Engineer: The site on NAD kinase from Syntrophomonas wolfei subsp. wolfei mixes charged side chains, glycine-rich stretches and exposed hydrophobic groups. How does an antibody Fv cover such a surface while satisfying the polar atoms it buries?

Target: MKIILVNNRFKENTEKKAQEIAGQLSALNVEVIIDNGLDEPYAGTVDFIMVLGGDGTMLRAARRYGQRAIPVLGVNMGTVGFLSNIEINELAEYLPLILREEYSLEARMMLEVAVFQQQSLLTRVFCLNELLLRSNSPRMLSFALEISGQKLEPYRGDGLIVSTTTGSTAYSLSAGGPIADPQLDAFIVTPVASHIINKRPLVVSPEREISLHLLEEREAIIGIDGQIKMDFGAENRVLIKRAPHPLLMVNLKAKPFFTSIDRSLQRQ

Starting Fv: VH: EVQLVQSGAEVKKPGASVKVSCKASGYTFTDYAIHWVRQAPGQGLEWIGGINTYTGDTYYRRKFQGRVTMTADTSTSTVYMELSSLRSEDTAVYYCARDESYYDWLSGTFDYWGQGTLVTVSS VL: DVQVTQSPSSLSASVGDRVTITCRSSQSLVYSEGNTYLSWYLHKPGKAPQLLIYDVSNRFSGVPDRFSGSGSGTDFTLTISSLQPEDFATYYCLQATHFPLTFGQGTKVEIK

Here is the predicted structure of the unmutated complex.
Amino acid sequence: MKIILVNNRFKENTEKKAQEIAGQLSALNVEVIIDNGLDEPYAGTVDFIMVLGGDGTMLRAARRYGQRAIPVLGVNMGTVGFLSNIEINELAEYLPLILREEYSLEARMMLEVAVFQQQSLLTRVFCLNELLLRSNSPRMLSFALEISGQKLEPYRGDGLIVSTTTGSTAYSLSAGGPIADPQLDAFIVTPVASHIINKRPLVVSPEREISLHLLEEREAIIGIDGQIKMDFGAENRVLIKRAPHPLLMVNLKAKPFFTSIDRSLQRQ
Amino acid sequence: EVQLVQSGAEVKKPGASVKVSCKASGYTFTDYAIHWVRQAPGQGLEWIGGINTYTGDTYYRRKFQGRVTMTADTSTSTVYMELSSLRSEDTAVYYCARDESYYDWLSGTFDYWGQGTLVTVSS
Amino acid sequence: DVQVTQSPSSLSASVGDRVTITCRSSQSLVYSEGNTYLSWYLHKPGKAPQLLIYDVSNRFSGVPDRFSGSGSGTDFTLTISSLQPEDFATYYCLQATHFPLTFGQGTKVEIK
Repeated sequence: MKIILVNNRFKENTEKKAQEIAGQLSALNVEVIIDNGLDEPYAGTVDFIMVLGGDGTMLRAARRYGQRAIPVLGVNMGTVGFLSNIEINELAEYLPLILREEYSLEARMMLEVAVFQQQSLLTRVFCLNELLLRSNSPRMLSFALEISGQKLEPYRGDGLIVSTTTGSTAYSLSAGGPIADPQLDAFIVTPVASHIINKRPLVVSPEREISLHLLEEREAIIGIDGQIKMDFGAENRVLIKRAPHPLLMVNLKAKPFFTSIDRSLQRQ
Repeated sequence: EVQLVQSGAEVKKPGASVKVSCKASGYTFTDYAIHWVRQAPGQGLEWIGGINTYTGDTYYRRKFQGRVTMTADTSTSTVYMELSSLRSEDTAVYYCARDESYYDWLSGTFDYWGQGTLVTVSS
Repeated sequence: DVQVTQSPSSLSASVGDRVTITCRSSQSLVYSEGNTYLSWYLHKPGKAPQLLIYDVSNRFSGVPDRFSGSGSGTDFTLTISSLQPEDFATYYCLQATHFPLTFGQGTKVEIK
């Protein structure tokens, strides 16, 4: 059995614990690959992914490995988050269940994001929470949104968020979007500081295709999960679809989503 | 309008503690981490540590570990930095700064800064 | 700790001059998906630092076009294409790819 152990780049703070876990797994004849994000993603076959850290570490793991249909377990290092399943002090208790594959999987929809310059594909990335289009200057954006070829009235404002339901408690919520049950598949389209009256958040079928482009020359940025940033200008277009594969999150311990909503509302 | 407003200057004796506040306004407090950076007289900028205002998680530079505590009060949108066992070399201007990275609160993109708080440690 | 060394430590220049400041890291600053957590700040006495450039080359909102950043891996450059009176300050680079976050020692730009 081969496992990827994903931790954050600040390995001095978590390295000792990651090495302890790697030692425990090695004693059980489990091969461990450590991924702190400083090296290229492991390209070989693996059976399981274990994420040590908060939601930000899970987002990186999802982008790197989410399309491989590998079970991913979030292990909380003592902090609040929406994407962890067990606490670090419970790991020894659950290891036998992990090794015997005695767990369920929860599918979480991902975005496939394709960015073009004119007609040429520049990059394709995957995203667990959201794509953010925003201004990179004091001036607002004027941009077009199309949903499955249907052109909406132009947007004016600071930008737009296209979120999964998993991302509904993140930037989308701060911009006025709804909280969505992460078990649902949907796009949530949330304007950012819109100057157009009656531009409300939209909940859109995951079968739709979403396209964005600028209507005026402006400096803008595409943000992916708040961790990847790309320049975006009048020569660019972005296309957003449901990714081919969901993130397969391991469920060993019931994690009540709805009781944690209070912290999200307090951020308002 | 994003603003970070810090508490006023402090004069302390060696061995004492100081607690500096940083009150945030103009944005959703828990969406952004707050870091602390200091500058001693004639020296460059030095990162002290940061706090994730949503989770309460902290990372401290090793030289401050055990002497620094950062806390966040979401009801007042205020971060506190407490530095104990003060020495004369802790004399510096202390700044709070907002990290713009939402999920990776340690990106080091400090988009807005407080005005600074002079802490003087003298016997 | 990752060492970040700026060059020069100080310089004298006139209004209208092109100014180049380098920042060299003891380790690569490249992270996942090519992210490089390298930023540049301007600092004047009695004022808070101001963000100029983030992620190597991205100008922060409201920063004039005369400021540009470039580089990769371990070697980074801040360029001021035509120095203005308000640009006389100390400049710092900051790396945040590795723990702990470390500033360069600073480059003081003085009027000639």

Analyst: Every structure here, and every gain, loss or tie, is a computed estimate rather than a measurement. Numbering is sequential along each chain, not an antibody scheme.

Engineer: Heavy-chain Y102 lies against target Y171 and R267, hydrogen-bonding to the latter. Should Y102W be considered a downgrade?

Analyst: Yes, a large predicted downgrade, so the starting design stays. Tryptophan is bulkier and lacks the hydroxyl, but this candidate cannot be placed reliably, so contacts offer no explanation.

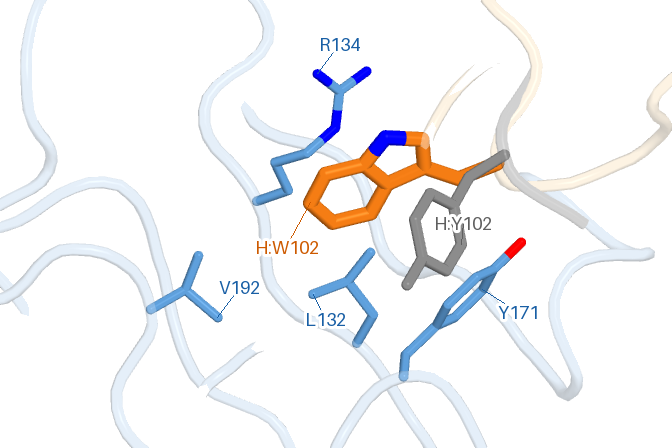
Heavy-chain Y102W near target R134 and Y171, with the old binder overlaid on the new pose, the old side chain gray, the new orange and target residues blue. These views use one predicted model apiece and draw its polar contacts as dashes; the text counts only contacts that most of the models share.

Engineer: Heavy-chain N52S and W105Y replace residues with no lasting target contact. Is the pair neutral for binding?

Analyst: No, it is predicted to be highly beneficial and becomes the best design so far. Heavy-chain Y105 meets target Q227, while heavy-chain S52 remains unengaged. The pose shifts: heavy-chain Y102 reaches target L59, and heavy-chain Y103 loses hydrogen bonds to target N129 and E130. The loop may seat better, but neither mutation can take sole credit.

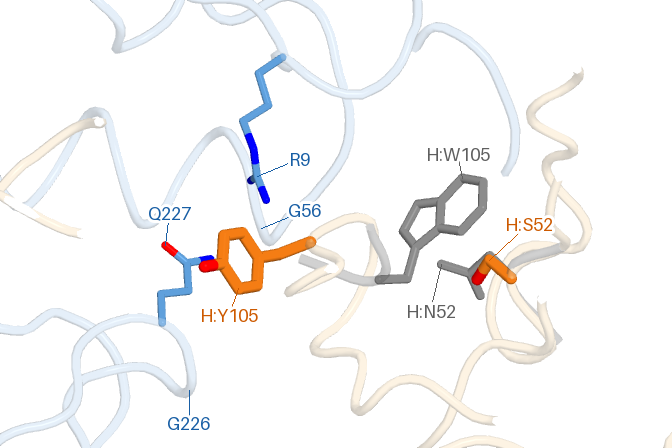
Heavy-chain W105Y and N52S, with target G226 and Q227 and the old binder overlaid on the new pose.

Engineer: Heavy-chain Y54 grazes target R267, and heavy-chain Y103 rests on target D55 and L59. With Y54P and Y103T, does the antibody hold on as well?

Analyst: No, it is expected to hold less well, and both are dropped. The proline still grazes target R267, but the threonine finds no steady partner. Losing the ring's reach plausibly hurts, though proline could also distort its own loop.

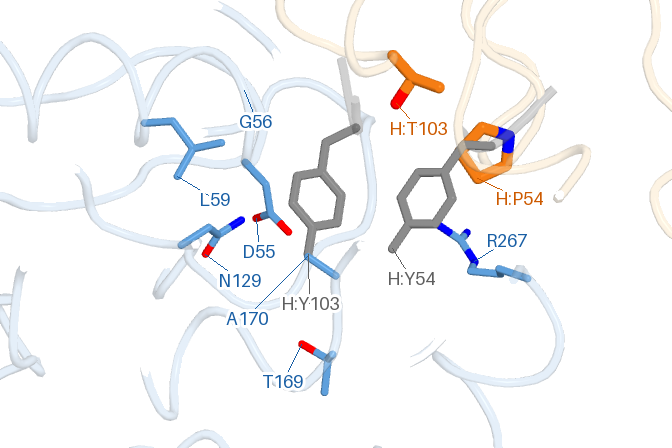
Heavy-chain Y103T and Y54P, with target D55, L59 and R267.

Engineer: Heavy-chain S52 has no steady contact, while heavy-chain L106 touches target F10 and bonds through its backbone to target R9. Would S52N with L106W outcompete the best design so far?

Analyst: Plausibly not; the predictions are evenly matched, and neither is adopted. The asparagine stays unengaged, and tryptophan retains target F10 but loses the backbone bond. A new salt bridge from heavy-chain E100 to target R134 may compensate.

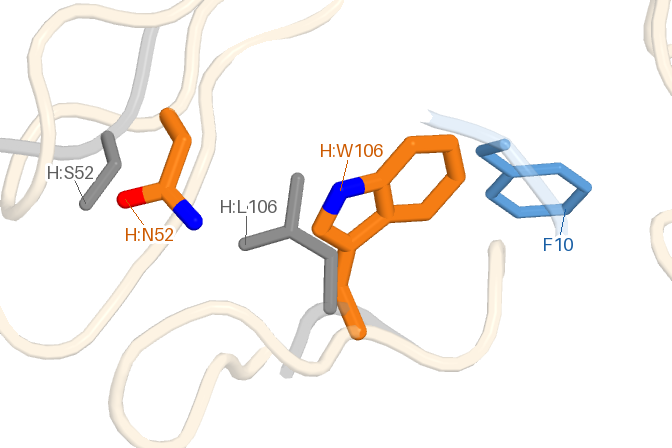
Heavy-chain L106W and S52N, with target F10.

Engineer: Heavy-chain S52N and T109Y alter unengaged residues. They come with light-chain N58T, where asparagine brushes target D231, and light-chain H98Q, where histidine touches target L38. Keep or toss?

Analyst: Keep all four; predicted binding improves slightly. The tyrosine brushes target K229, the threonine skims target N136, I221 and D231, and the glutamine retains target L38. Heavy-chain S107 gains a hydrogen bond to target K229, which may help, but no mutation is isolated.

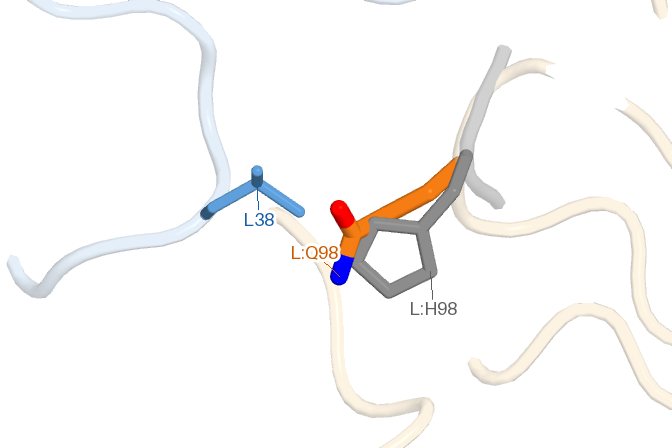
Light-chain H98Q beside target L38.

Engineer: Heavy-chain Y103 now rests on target D55, and light-chain T58 has those glancing contacts. Are Y103F and T58R together deleterious?

Analyst: No, they are computed to be neutral and are not retained. Phenylalanine touches target D55 and A170. Arginine forms a salt bridge with target D231 and a hydrogen bond to the backbone of target K229. Losses elsewhere, including the bridge from heavy-chain R62 to target E12, may offset these gains.

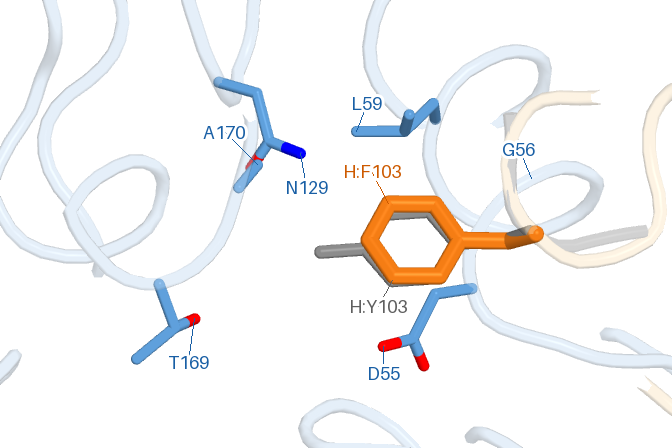
Heavy-chain Y103F among target D55, L59 and A170.

Engineer: Light-chain S32 nestles against target G37 and R60, with hydrogen bonds to target G37, backbone to backbone, and R64. Is S32W a downgrade?

Analyst: Yes, a predicted downgrade, so serine stays. Tryptophan keeps the backbone bond and spreads over target P41, R60, R63 and R64, but loses the hydrogen bond to target R64. Light-chain Y31 also loses its hold on target N36, suggesting that bulk disturbs a close polar fit.

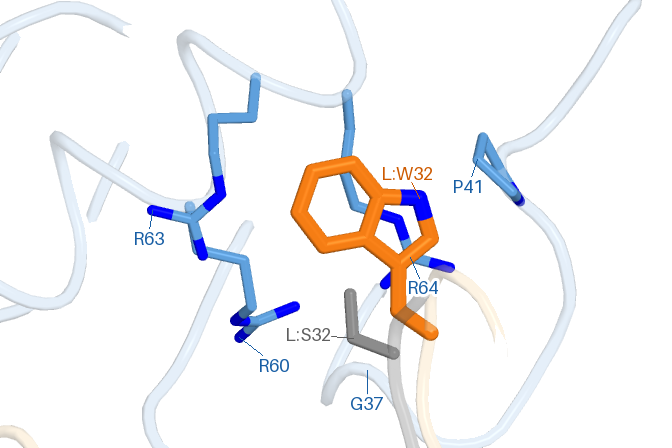
Light-chain S32W among target G37, P41, R60, R63 and R64.

Engineer: Light-chain Q98 touches target L38, and light-chain L101 touches target F10. Is Q98H with L101R a neutral change?

Analyst: No, it is modelled as detrimental and is discarded. Histidine keeps target L38, but the arginine has no stable partner, and light-chain F99 also loses target F10. A charge probably suits this hydrophobic cluster poorly, though the pair alone cannot establish that.

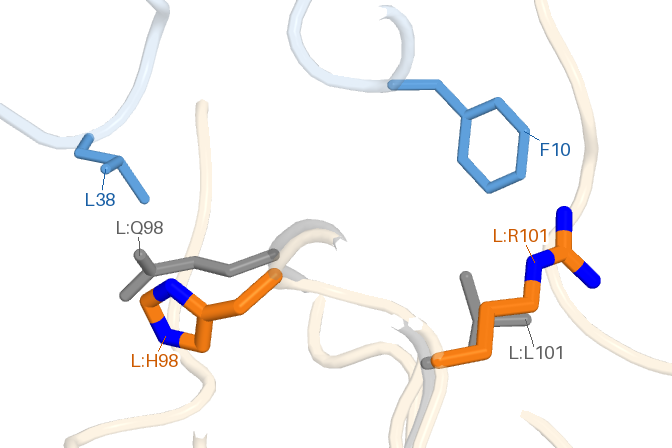
Light-chain Q98H and L101R, with target F10 and L38.

Engineer: Heavy-chain T30 just reaches target R267, and light-chain T58 skims target N136, I221 and D231. Does a candidate with T30D and T58R hold on as well?

Analyst: Yes, and slightly better in the prediction, making it the best design so far. Aspartate only grazes target R267, while arginine again engages target D231 and the backbone of target K229. Both suit the nearby charges, but the arginine also appears in a neutral pair, so credit remains uncertain.

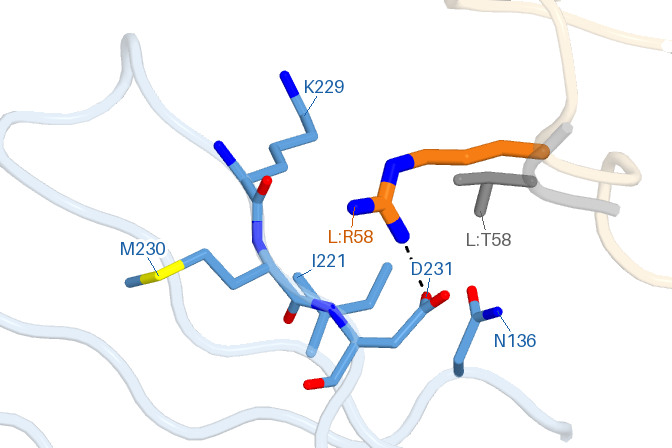
Light-chain T58R beside target K229 and D231.

Engineer: Light-chain Q98 still sits against target L38. Would Q98H alone outcompete the best design so far?

Analyst: Plausibly not; their predicted binding is similar, so glutamine stays. Histidine makes the same contact. This points to light-chain L101R as the likely cause of the earlier decline, although the background differs.

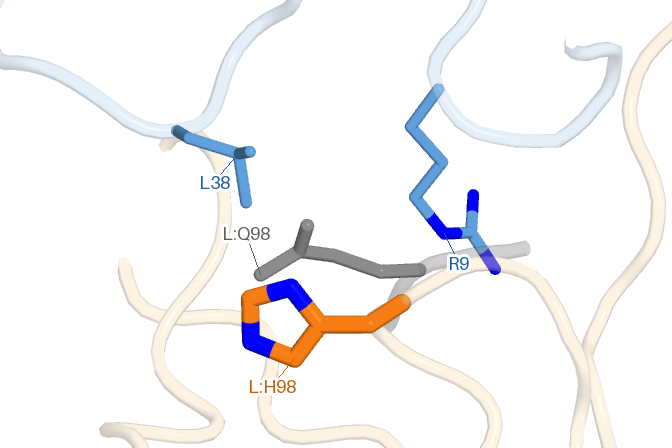
Light-chain Q98H near target R9 and L38.

Engineer: Heavy-chain Y103 contacts target D55 and A170, and heavy-chain Y109 brushes target K229. Y103F with Y109T: keep or toss?

Analyst: Either; predicted binding is unaffected, and both tyrosines remain. Phenylalanine preserves the packing, while threonine gives up a marginal contact. At heavy-chain 103, the ring seems to matter more than the hydroxyl.

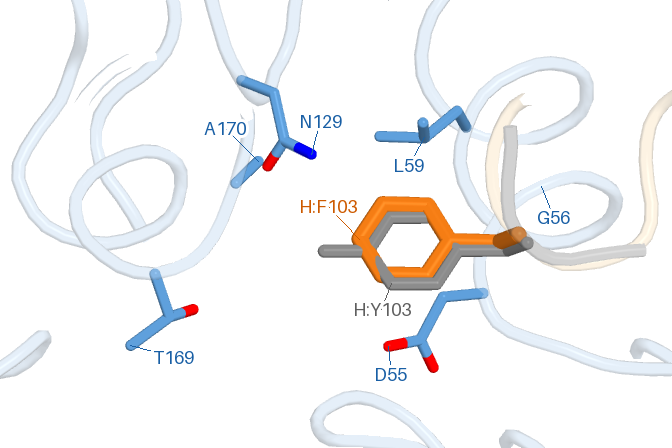
Heavy-chain Y103F near target D55 and A170.

Engineer: Heavy-chain L106 lies on target F10, its backbone bonded to target R9. Is L106M deleterious?

Analyst: No, it is predicted to be neutral, and leucine stays. Methionine preserves both interactions, as seems reasonable for a flexible hydrophobic side chain of similar size.

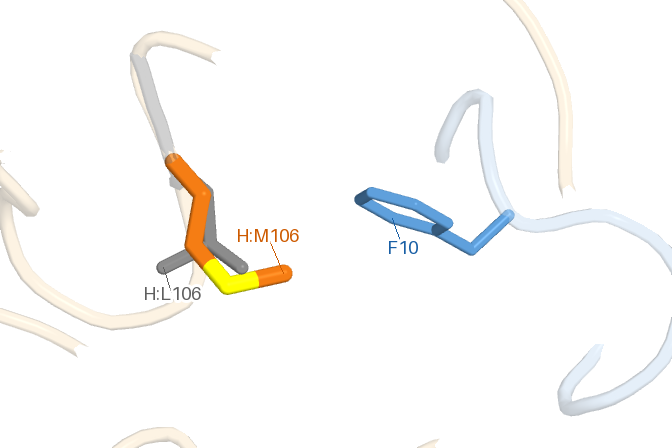
Heavy-chain L106M beside target F10.

Engineer: Heavy-chain Y103F and L106M, at those same contacts, now join light-chain N35S, where asparagine hydrogen-bonds to the backbone of target Q227. Is this candidate a downgrade?

Analyst: No, essentially a lateral move in the prediction, and it is not carried forward. Phenylalanine adds target L59, methionine keeps leucine's contacts, and serine merely brushes target Q227 and I228. The lost hydrogen bond may be dispensable or offset by packing.

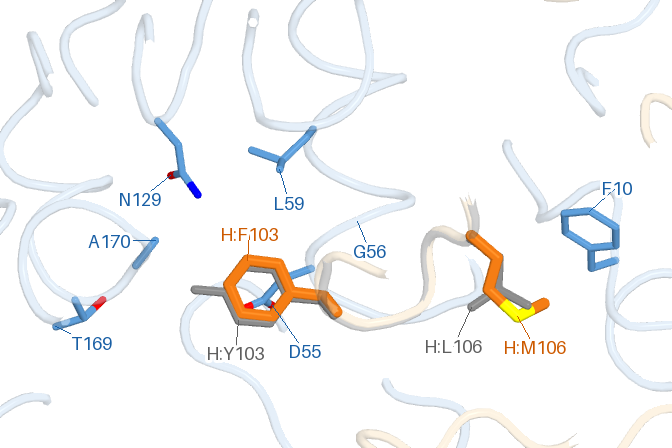
Heavy-chain Y103F and L106M, with target F10, D55, L59 and A170.

Engineer: Heavy-chain Y102 sits among target L59, A170, D225 and G226, hydrogen-bonding to target N129 and E130. Heavy-chain Y103 touches target D55 and A170, and light-chain Y37 touches target R9. Are heavy-chain Y102N and Y103K with light-chain Y37D neutral?

Analyst: No, they are predicted to be severely detrimental and are rejected. Asparagine retains only target G226, lysine touches target D55, and aspartate forms a salt bridge with target R9. Complementary charges apparently cannot replace the tyrosines' packing and hydrogen bonds, though each mutation's share is unknown.

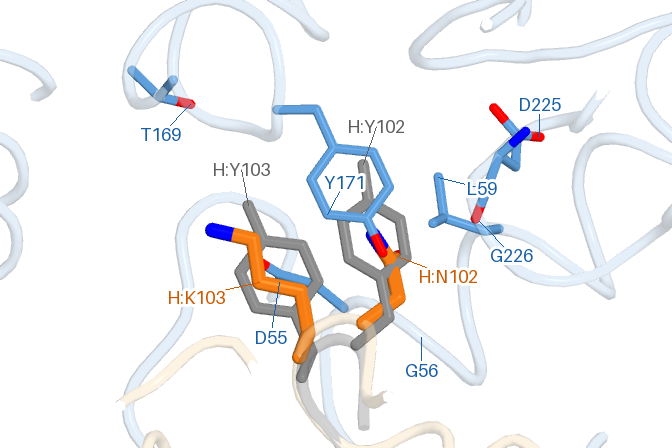
Heavy-chain Y102N and Y103K among target D55, L59, D225 and G226.

Engineer: Which design is best overall?

Analyst: The one carrying heavy-chain T30D, W105Y and T109Y with light-chain N58R and H98Q. It is predicted to bind far better than the start, with a confidently modelled interface.

Final Fv: VH: EVQLVQSGAEVKKPGASVKVSCKASGYTFDDYAIHWVRQAPGQGLEWIGGINTYTGDTYYRRKFQGRVTMTADTSTSTVYMELSSLRSEDTAVYYCARDESYYDYLSGYFDYWGQGTLVTVSS VL: DVQVTQSPSSLSASVGDRVTITCRSSQSLVYSEGNTYLSWYLHKPGKAPQLLIYDVSRRFSGVPDRFSGSGSGTDFTLTISSLQPEDFATYYCLQATQFPLTFGQGTKVEIK

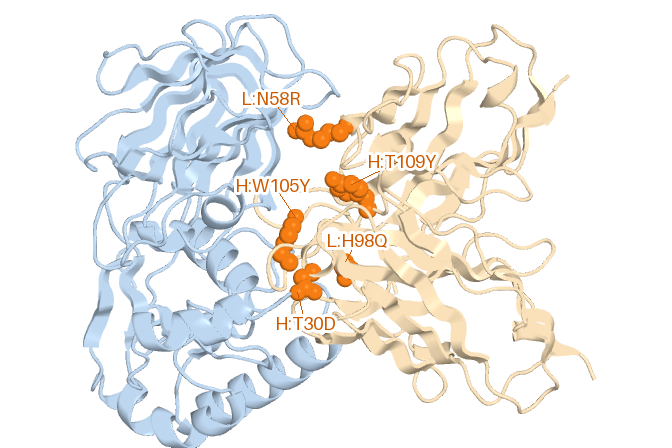
The final complex, with the target pale blue, the binder pale orange and side chains that differ from the start as orange spheres.

Engineer: What does this target want from a binder?

Analyst: The predictions favor tyrosine at heavy-chain 102, combining packing with bonds to target N129 and E130, and tyrosine or phenylalanine at heavy-chain 103. Heavy-chain D104, never varied, hydrogen-bonds around target G54 to T57. Heavy-chain Y105 engages target Q227 and accompanies the largest gain.

Around target F10, they favor hydrophobic groups at light-chain 99 and 101 and heavy-chain 106, the last tolerating several shapes. Small, polar light-chain S32 suits target G37 and R64, while light-chain E33 and R58 complement target R63 and D231.

They disfavor tryptophan at heavy-chain 102 or light-chain 32, probably arginine at light-chain 101, and combinations that trade the central aromatic rings for small or charged side chains.